# An antibody Fv against the tail and strands of ThiS

The most distinctive residue of this site is the glycine at the very end of the chain. In the bacterial thiamine biosynthesis protein ThiS, the target here, that glycine carries sulfur destined for the vitamin.

Target sequence: MKLIINGENKEFTDNLTLNDIIKNLQVENKVMAAAVNMNIVKKQDWNSFIPKENDSIELLNFVGGG

Starting Fv: VH: QVQLVQSGAEVKKPGASVKVSCKASGYTFTEGDINWVRQAPGQGLEWMGLIDPEDGETNYAQKLQGRVTMTTDTSTSTAYMELRSLRSDDTAVYYCARVDDELKKAYWGQGTLVTVSS VL: DIQMTQSPSSLSASVGDRVTITCKASQNIYFFIGWYQQKPGKAPKRLIYSTDKLDSGVPSRFSGSGSGTEFTLTISNLQPEDFATYYCQQTKSVPSTFGQGTKLEIK

A model of the two together, with the target as the first chain:
Amino acid sequence: MKLIINGENKEFTDNLTLNDIIKNLQVENKVMAAAVNMNIVKKQDWNSFIPKENDSIELLNFVGGG
Amino acid sequence: QVQLVQSGAEVKKPGASVKVSCKASGYTFTEGDINWVRQAPGQGLEWMGLIDPEDGETNYAQKLQGRVTMTTDTSTSTAYMELRSLRSDDTAVYYCARVDDELKKAYWGQGTLVTVSS
Amino acid sequence: DIQMTQSPSSLSASVGDRVTITCKASQNIYFFIGWYQQKPGKAPKRLIYSTDKLDSGVPSRFSGSGSGTEFTLTISNLQPEDFATYYCQQTKSVPSTFGQGTKLEIK
């Protein structure tokens, strides 16, 4: 499965949840929000949201004092 | 009682450099970025950049790139901002600031007036 | 860079009034906006973070709303201590940027 994460193409196993992807990237302590195709996915849904081929994902944290 | 205490006011001539200090207390200094923000007289707030005290990584506003250096000294829990090649339009109050997400509060130093005049 | 445009630049109001201040972002910032109050000679004080969440100790007459590119600070039941300058700040992308400010004056 090909995904676009923060503007970069990355390859993952099919049927991973958004939470699995975040853990795979080793950034679970650095991501406070995630958006898929410009729609926020609430943290409580990260374990059940399964991205599709070529989805655009933004992994977000505060900058500049929050 | 988080505190950020800045060094005193400075008067400089054009072409000089200034280094403002920001001493932190009441929290673990390496936890959280230190931001620098300035405000020219009668003007709005301008973000200058930030430094992560844990690894020294910095991000600067593009207009200041090449003239600004931000550093920290973890042994004294102090952040520094140095601005070189000063111009009259660098006259401003310079603030350091830190956000604490757990306490849901932003902390600001008292400000340091830097006056650049011939 | 993401530009933040505040309106109005200034306004006059009376104690007890309800006022709104808006910020427009040049790009989608989702919910990554904060609001600051500043009085003359003082450091800014953050009122709101993440669009609508009040900082510790901030009165509930301050509220925030919006998403994407349009955001609003609302002050209900204005008090004498609320006459100040207000700034929005986007916190999504480096460089972080402030709106130009809104001066709230007593009428």

All structures and outcomes below were computed, and none was tested at the bench. Numbering is sequential along each chain. Binder residues carry VH or VL, and residues without a prefix belong to the target.

In the starting model, CDR-L1 covered a largely nonpolar patch around Ala33, Ala35, Ile40 and Leu60, beside the acidic Glu58. The tail, Val63 to Gly66, lay between CDR-L3 and VH. Each step mutated the parent, meaning the best design up to that point.

## Step 1: VH Asn35Leu and VL Tyr30Leu

The predicted consequence of VH Asn35Leu with VL Tyr30Leu was much weaker binding. VH Asn35 had rested against Gly64, while VL Tyr30 had touched Ala35, Met38, Ile40 and Leu60 and hydrogen-bonded to Glu58. Leucine offers no polar group at either position, and the variant could not be placed reliably. Neither mutation could be blamed individually, and both were dropped.

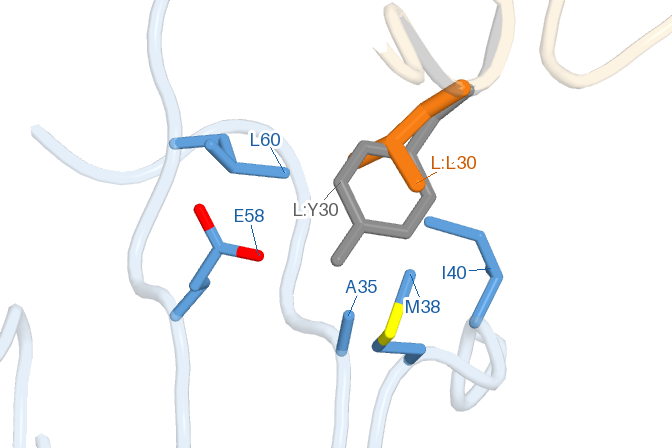
VL Tyr30Leu laid onto the parent's pose, with the old side chain gray, the new one orange, and target Ala35, Met38, Ile40, Glu58 and Leu60 blue. The close-ups each come from a single predicted structure, whose polar contacts are dashed; the description keeps to bonds found in a majority of the models.

## Step 2: VL Phe32Asp

Carrying VL Phe32Asp, the binder was predicted to be severely impaired relative to the parent. The ring had lain against Ala33, Leu60, Asn61 and Phe62, and no dependable complex emerged without it. A short, charged side chain was probably costly to bury among these mostly nonpolar neighbours.

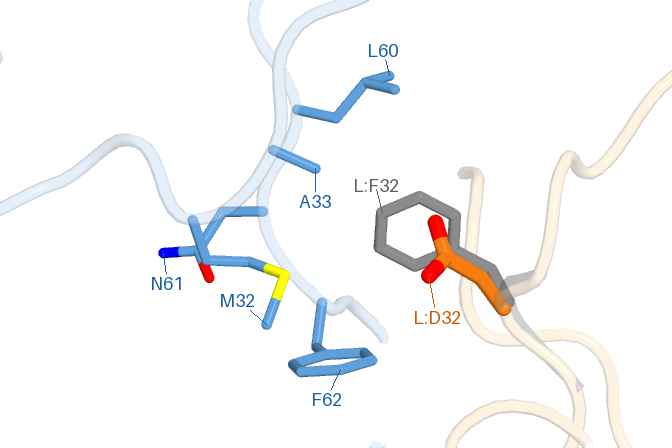
VL Phe32Asp overlaid on the parent's pose, with Met32, Ala33, Leu60, Asn61 and Phe62.

## Step 3: VL Tyr30Val

VL Tyr30Val was worth a look because it sharply reduced predicted binding. The model found no convincing placement. Valine probably could not span the surface from Ala35 to Leu60, and it has no hydroxyl to offer Glu58.

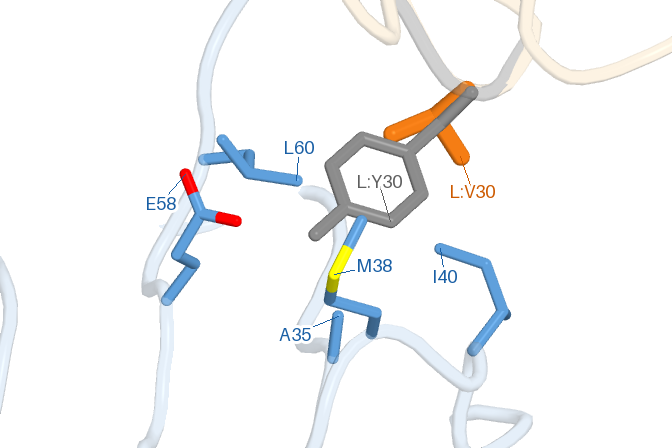
VL Tyr30Val overlaid on the parent's pose, with Ala35, Met38, Ile40, Glu58 and Leu60.

## Step 4: VL Phe32Trp

Of the parent and the VL Phe32Trp variant, the better predicted binder was the parent, by far. The variant's position on the target was uncertain. Tryptophan is still aromatic, so the likely problem was fitting its larger ring beside Leu60 and Phe62.

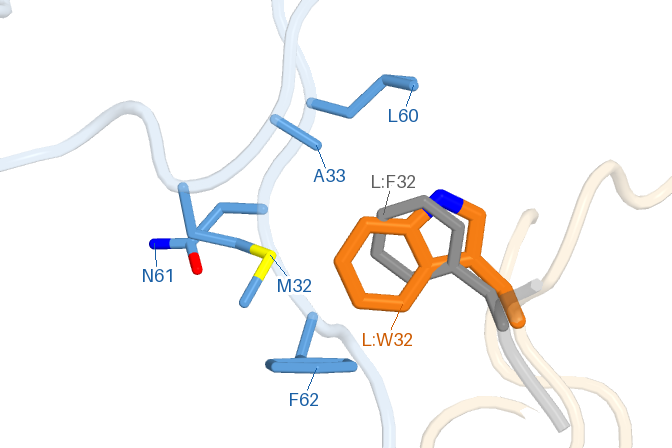
VL Phe32Trp overlaid on the parent's pose, with Met32, Ala33, Leu60, Asn61 and Phe62.

## Step 5: VH Glu31Asp and VL Phe32Met

The variant with VH Glu31Asp and VL Phe32Met looked neither better nor worse than the parent in predicted binding. VH position 31 had no consistent contact in either form. VL Met32 kept Leu60 and Phe62 but let go of Ala33 and Asn61, suggesting that a nonpolar side chain of suitable size mattered more than a ring. The parent was retained.

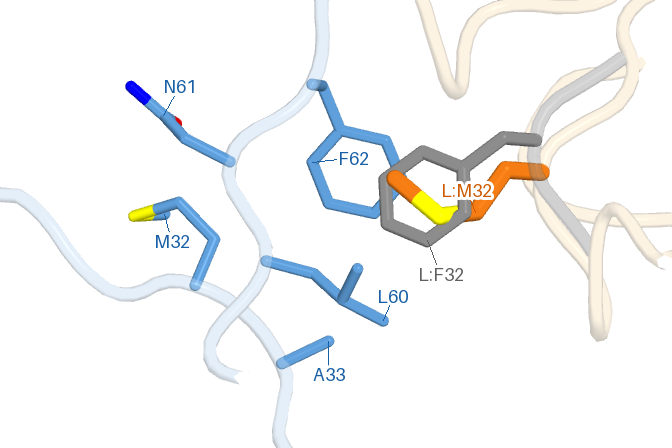
VL Phe32Met with target Met32, Ala33, Leu60, Asn61 and Phe62.

## Step 6: VH Leu50Tyr and VL Tyr49Asp

Together, VH Leu50Tyr and VL Tyr49Asp strengthened predicted binding. VH position 50 only grazed Gly64 before and after, while the framework residue at VL 49 traded a faint contact with Gly66 for one with Phe62. These contacts did not explain the gain, and neither mutation was tested alone. Both entered the parent.

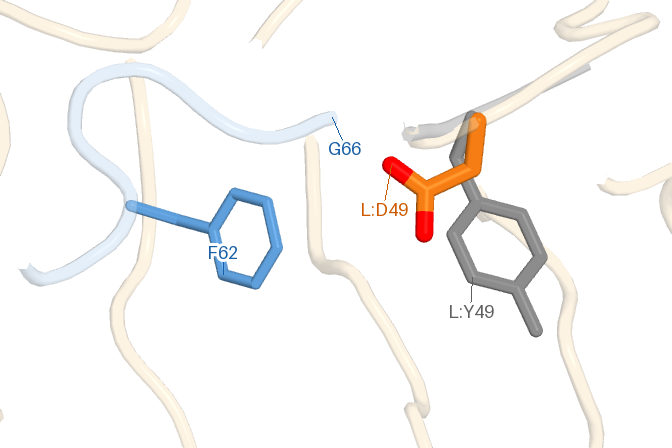
VL Tyr49Asp with Phe62 and Gly66.

## Step 7: VL Asn28Trp

With VL Asn28Trp, the binder improved on the parent in predicted binding. Both side chains lay against Met38. The broad indole plausibly covered the methionine better than a small amide could, since sulfur and aromatic rings associate favorably. The mutation was carried forward.

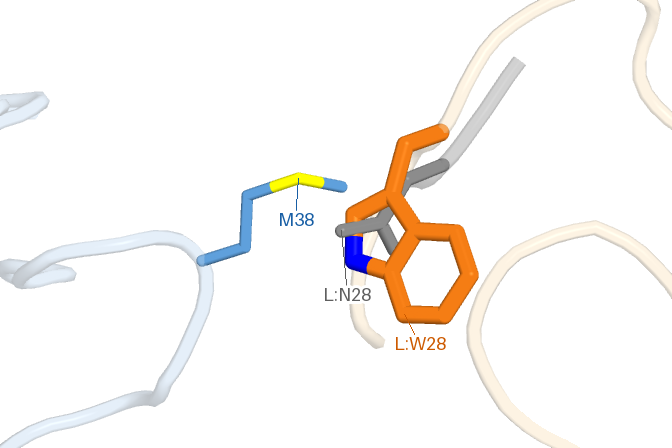
VL Asn28Trp beside Met38.

## Step 8: VL Phe31Leu

VL Phe31Leu drew attention because it greatly impaired predicted binding. The phenylalanine had covered Ala33 and Ile40, and the variant settled into no trustworthy arrangement. Leucine is also hydrophobic, so the ring's reach or flat shape was probably what counted.

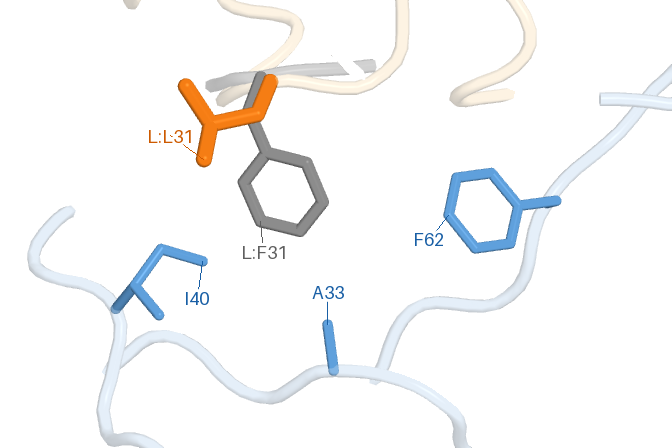
VL Phe31Leu overlaid on the parent's pose, with Ala33, Ile40 and Phe62.

## Step 9: VL Lys92Phe

Between the parent and VL Lys92Phe, the prediction strongly favored the parent. The lysine had formed a salt bridge with Glu58 and leaned on Leu60, whereas the variant could not be docked with confidence. Phenylalanine might suit a leucine neighbour, but it could not balance the glutamate's charge.

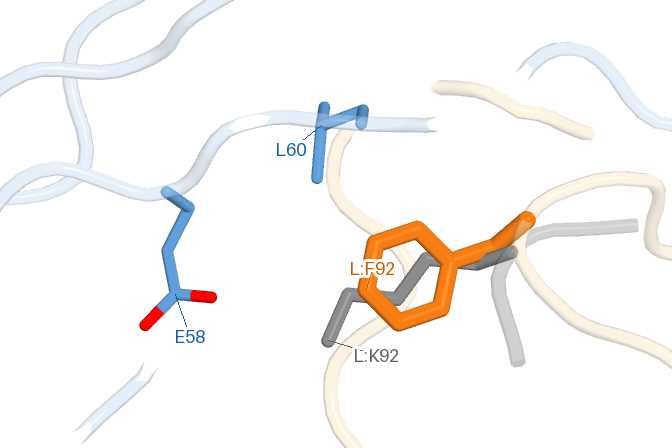
VL Lys92Phe with Glu58 and Leu60.

## Step 10: VH Asn35Asp and VL Val94Ile

The variant with VH Asn35Asp and VL Val94Ile looked like a worse binder than the parent in the model. VH Asp35 kept the contact with Gly64 and the hydrogen bond to the Gly65 backbone, and VL Ile94 still met Val63. Elsewhere, VL Thr91 lost Gly66. Added charge or added bulk may have unsettled the tail, but the two were not separated. Both were dropped.

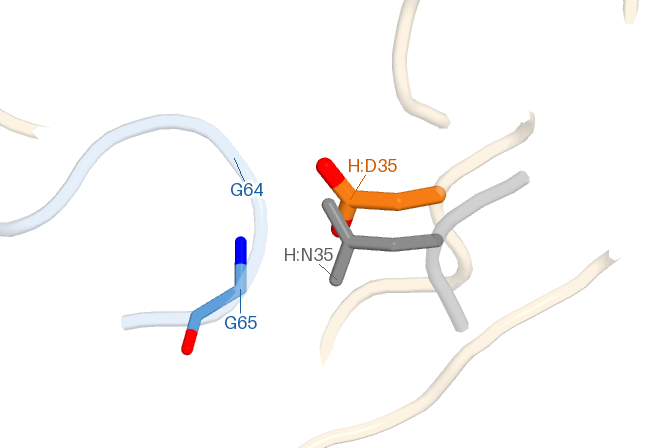
VH Asn35Asp with Gly64 and Gly65.

## Step 11: VH Val99Leu

The computed consequence of VH Val99Leu was stronger binding. The valine had touched Gly65, yet the leucine made no lasting target contact. Instead, VH Asp33 gained contact with Gly64 and Gly65 and a hydrogen bond to the Gly65 backbone. VH Asn35 lost its own bond to that backbone, VH Trp47 left Gly64, and VL Gln89 lost its bond to the Gly64 backbone.

The benefit therefore seemed indirect, with the larger side chain perhaps steering the tail toward VH Asp33. This variant became the parent.

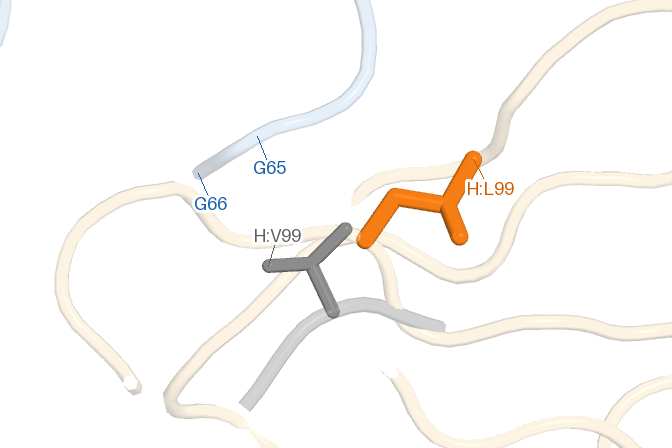
VH Val99Leu with Gly65 and Gly66.

## Step 12: VL Phe31Ser

Carrying VL Phe31Ser, the binder fell far below the parent in predicted binding. The ring had by now reached Phe62 as well as Ala33 and Ile40, while serine held none of them. VL Phe32 picked up Ile40, and VH Asp55 and VH Glu57 formed salt bridges with Lys30. However, VH Asn35 lost Gly64 and VH Asp33 lost its packing against Gly65. The new charge pairs apparently could not offset the missing ring and looser tail.

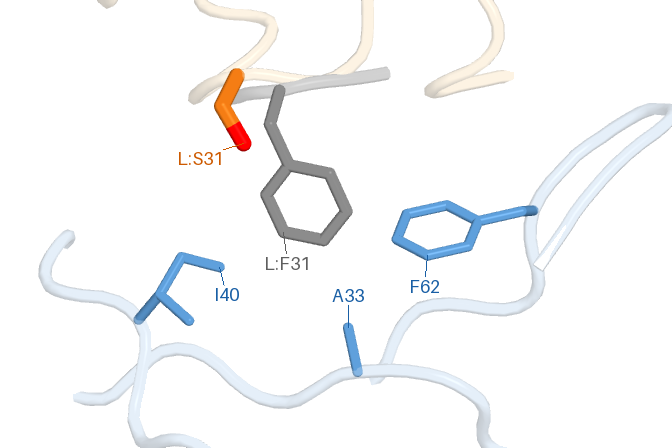
VL Phe31Ser with Ala33, Ile40 and Phe62.

## Step 13: VL Tyr30Gln

VL Tyr30Gln was informative because it cut predicted binding steeply. No credible binding mode remained. Glutamine could in principle hydrogen-bond to Glu58, so a donor alone seemed insufficient without a ring to cover Ala35, Met38, Ile40 and Leu60.

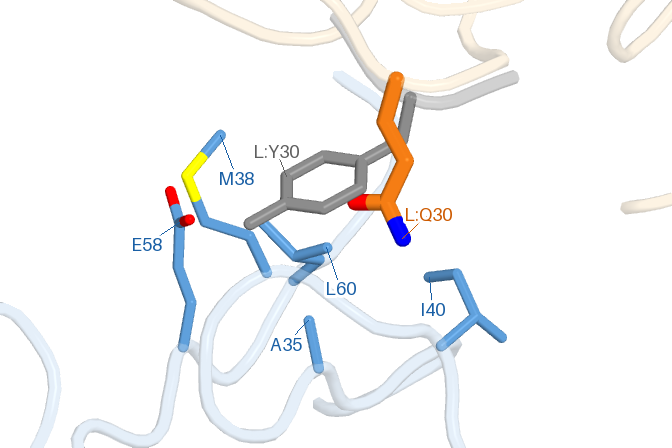
VL Tyr30Gln overlaid on the parent's pose, with Ala35, Met38, Ile40, Glu58 and Leu60.

## Step 14: VH Asp33Ser and VH Asp101Trp

Of the parent and the variant with VH Asp33Ser and VH Asp101Trp, neither was the better predicted binder. VH Ser33 only brushed Gly64 and Gly65, without the aspartate's hydrogen bonds to the Gly65 and Gly66 backbone. VH Trp101 kept Phe62 but lost Met32. Either those bonds were dispensable or the tryptophan compensated for them. The parent stayed.

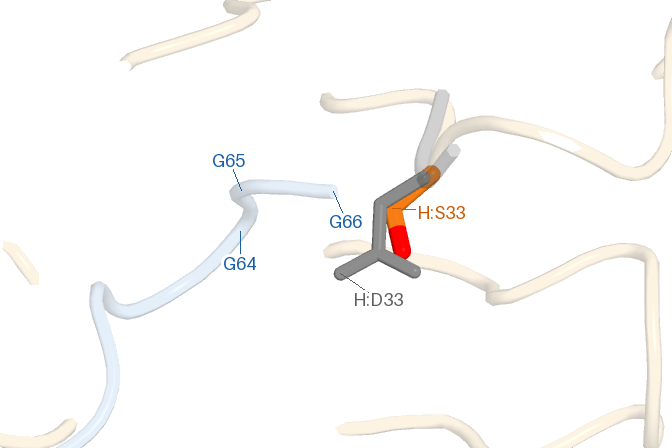
VH Asp33Ser with Gly64, Gly65 and Gly66.

## Step 15: VL Tyr30Leu

The VL Tyr30Leu variant looked like a far worse binder than the parent in the prediction. As in step 1, its placement was unreliable, but here the mutation stood alone. Hydrophobic bulk apparently could not replace a side chain that both covered the patch and bonded to Glu58.

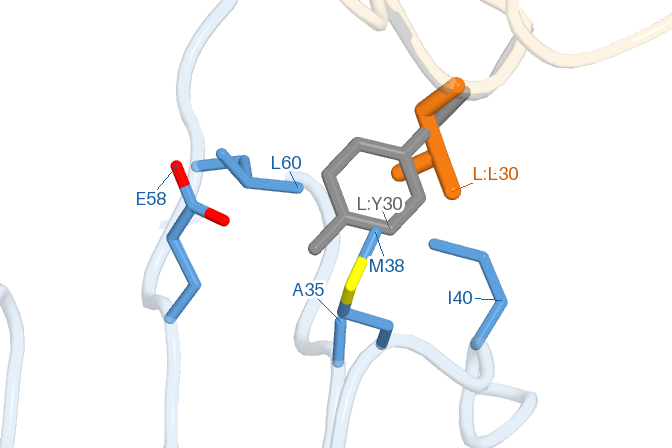
VL Tyr30Leu overlaid on the parent's pose, with Ala35, Met38, Ile40, Glu58 and Leu60.

## Step 16: VH Asp101Ile

VH Asp101Ile left predicted binding about where it was. Isoleucine kept Phe62 and lost Met32, while VL Ser96 gained Val63 and VH Asp33 lost its packing against Gly65. The position did not seem to need its charge, but a nonpolar replacement brought no gain and was not kept.

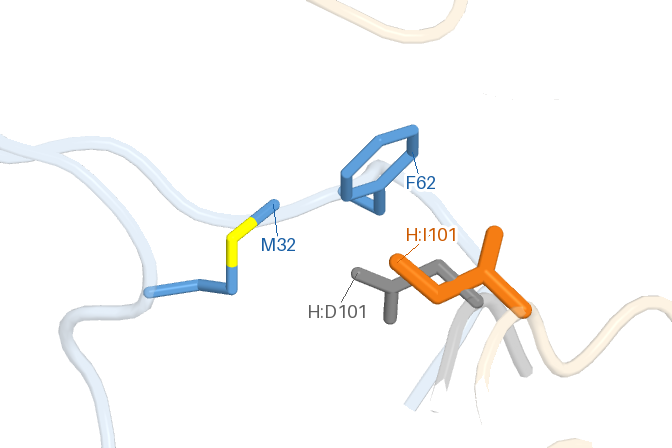
VH Asp101Ile with Met32 and Phe62.

## Step 17: VL Thr91Met and VL Lys92Asp

With VL Thr91Met and VL Lys92Asp, the binder was heavily impaired in predicted binding relative to the parent. No well-defined complex remained. VL Thr91 had bonded to Val63 backbone to backbone, which methionine could also do if its bulk fitted. VL Asp92 replaced the salt-bridge partner of Glu58 with a like charge. Repulsion was a plausible cause, consistent with step 9, though it was not isolated.

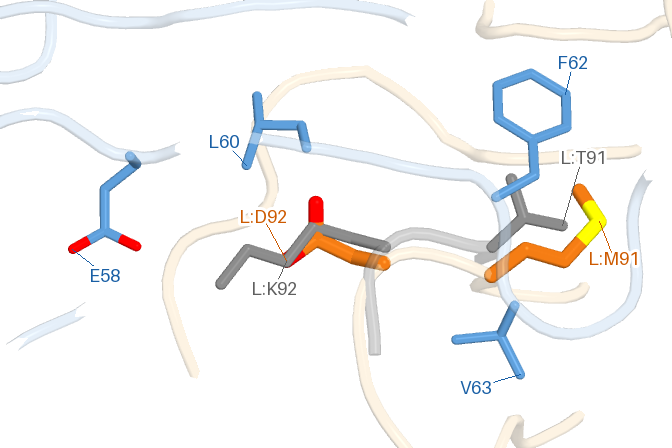
VL Thr91Met and VL Lys92Asp with Glu58, Leu60, Phe62 and Val63.

## Step 18: VH Asp101Glu and VL Phe31Ile

The pairing of VH Asp101Glu and VL Phe31Ile was notable because it greatly weakened predicted binding. VH Glu101 kept Phe62 but lost Met32, and VL Ile31 had no stable hold on the target. CDR-L1 appeared to shift: VL Trp28 gained Leu60, while VL Tyr30 gained Ala33 but lost Ala35, Met38 and its bond to Glu58. Earlier single mutations made the missing ring the likelier cause, without proving it.

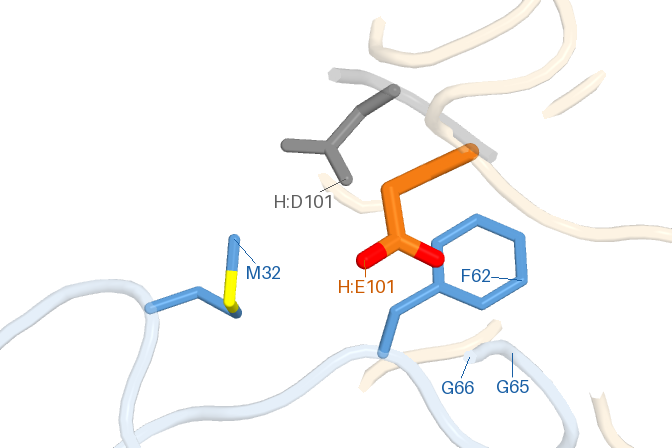
VH Asp101Glu with Met32, Phe62, Gly65 and Gly66.

## The resulting design

The best design was the one from step 11, carrying VH Leu50Tyr, VH Val99Leu, VL Asn28Trp and VL Tyr49Asp. Its predicted binding was far better than that of the starting Fv, although the modelled interface was only moderately confident.

Final Fv: VH: QVQLVQSGAEVKKPGASVKVSCKASGYTFTEGDINWVRQAPGQGLEWMGYIDPEDGETNYAQKLQGRVTMTTDTSTSTAYMELRSLRSDDTAVYYCARLDDELKKAYWGQGTLVTVSS VL: DIQMTQSPSSLSASVGDRVTITCKASQWIYFFIGWYQQKPGKAPKRLIDSTDKLDSGVPSRFSGSGSGTEFTLTISNLQPEDFATYYCQQTKSVPSTFGQGTKLEIK

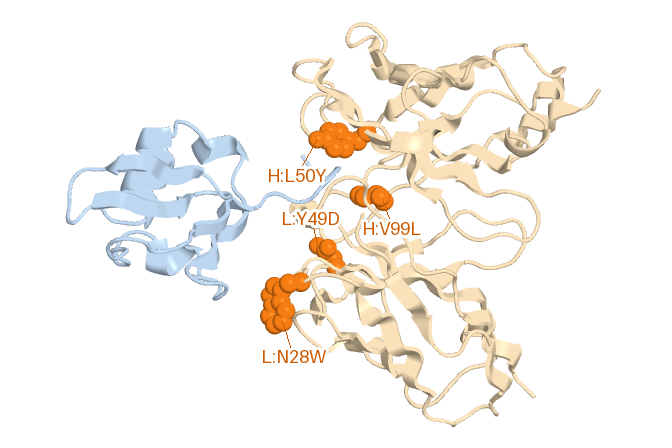
The whole final complex, with ThiS pale blue, the Fv pale orange, and side chains that differ from the start as orange spheres.

## What ThiS asked of a binder

The predictions favored an aromatic CDR-L1 over the nonpolar patch: tyrosine at VL 30 to cover it and bond to Glu58, phenylalanine at VL 31 against Ala33, Ile40 and Phe62, and tryptophan at VL 28 beside Met38. VL 32 suited phenylalanine or methionine against Leu60 and Phe62, and VL 92 favored lysine opposite Glu58.

The tail's glycines have no side chains to grip, and the final model held the tail through backbone hydrogen bonds from VH Asp33, VH Asn35 and VL Thr91. VH Trp47, VH Tyr50 and VL Val94 lay around Val63. Leucine at VH 99 was favored, apparently indirectly, while VH Tyr50 and VL Asp49 were supported only as a pair. VH 101 looked tolerant.

The predictions argued against removing the rings at VL 30 or VL 31, placing aspartate or tryptophan at VL 32, and giving up the positive charge facing Glu58.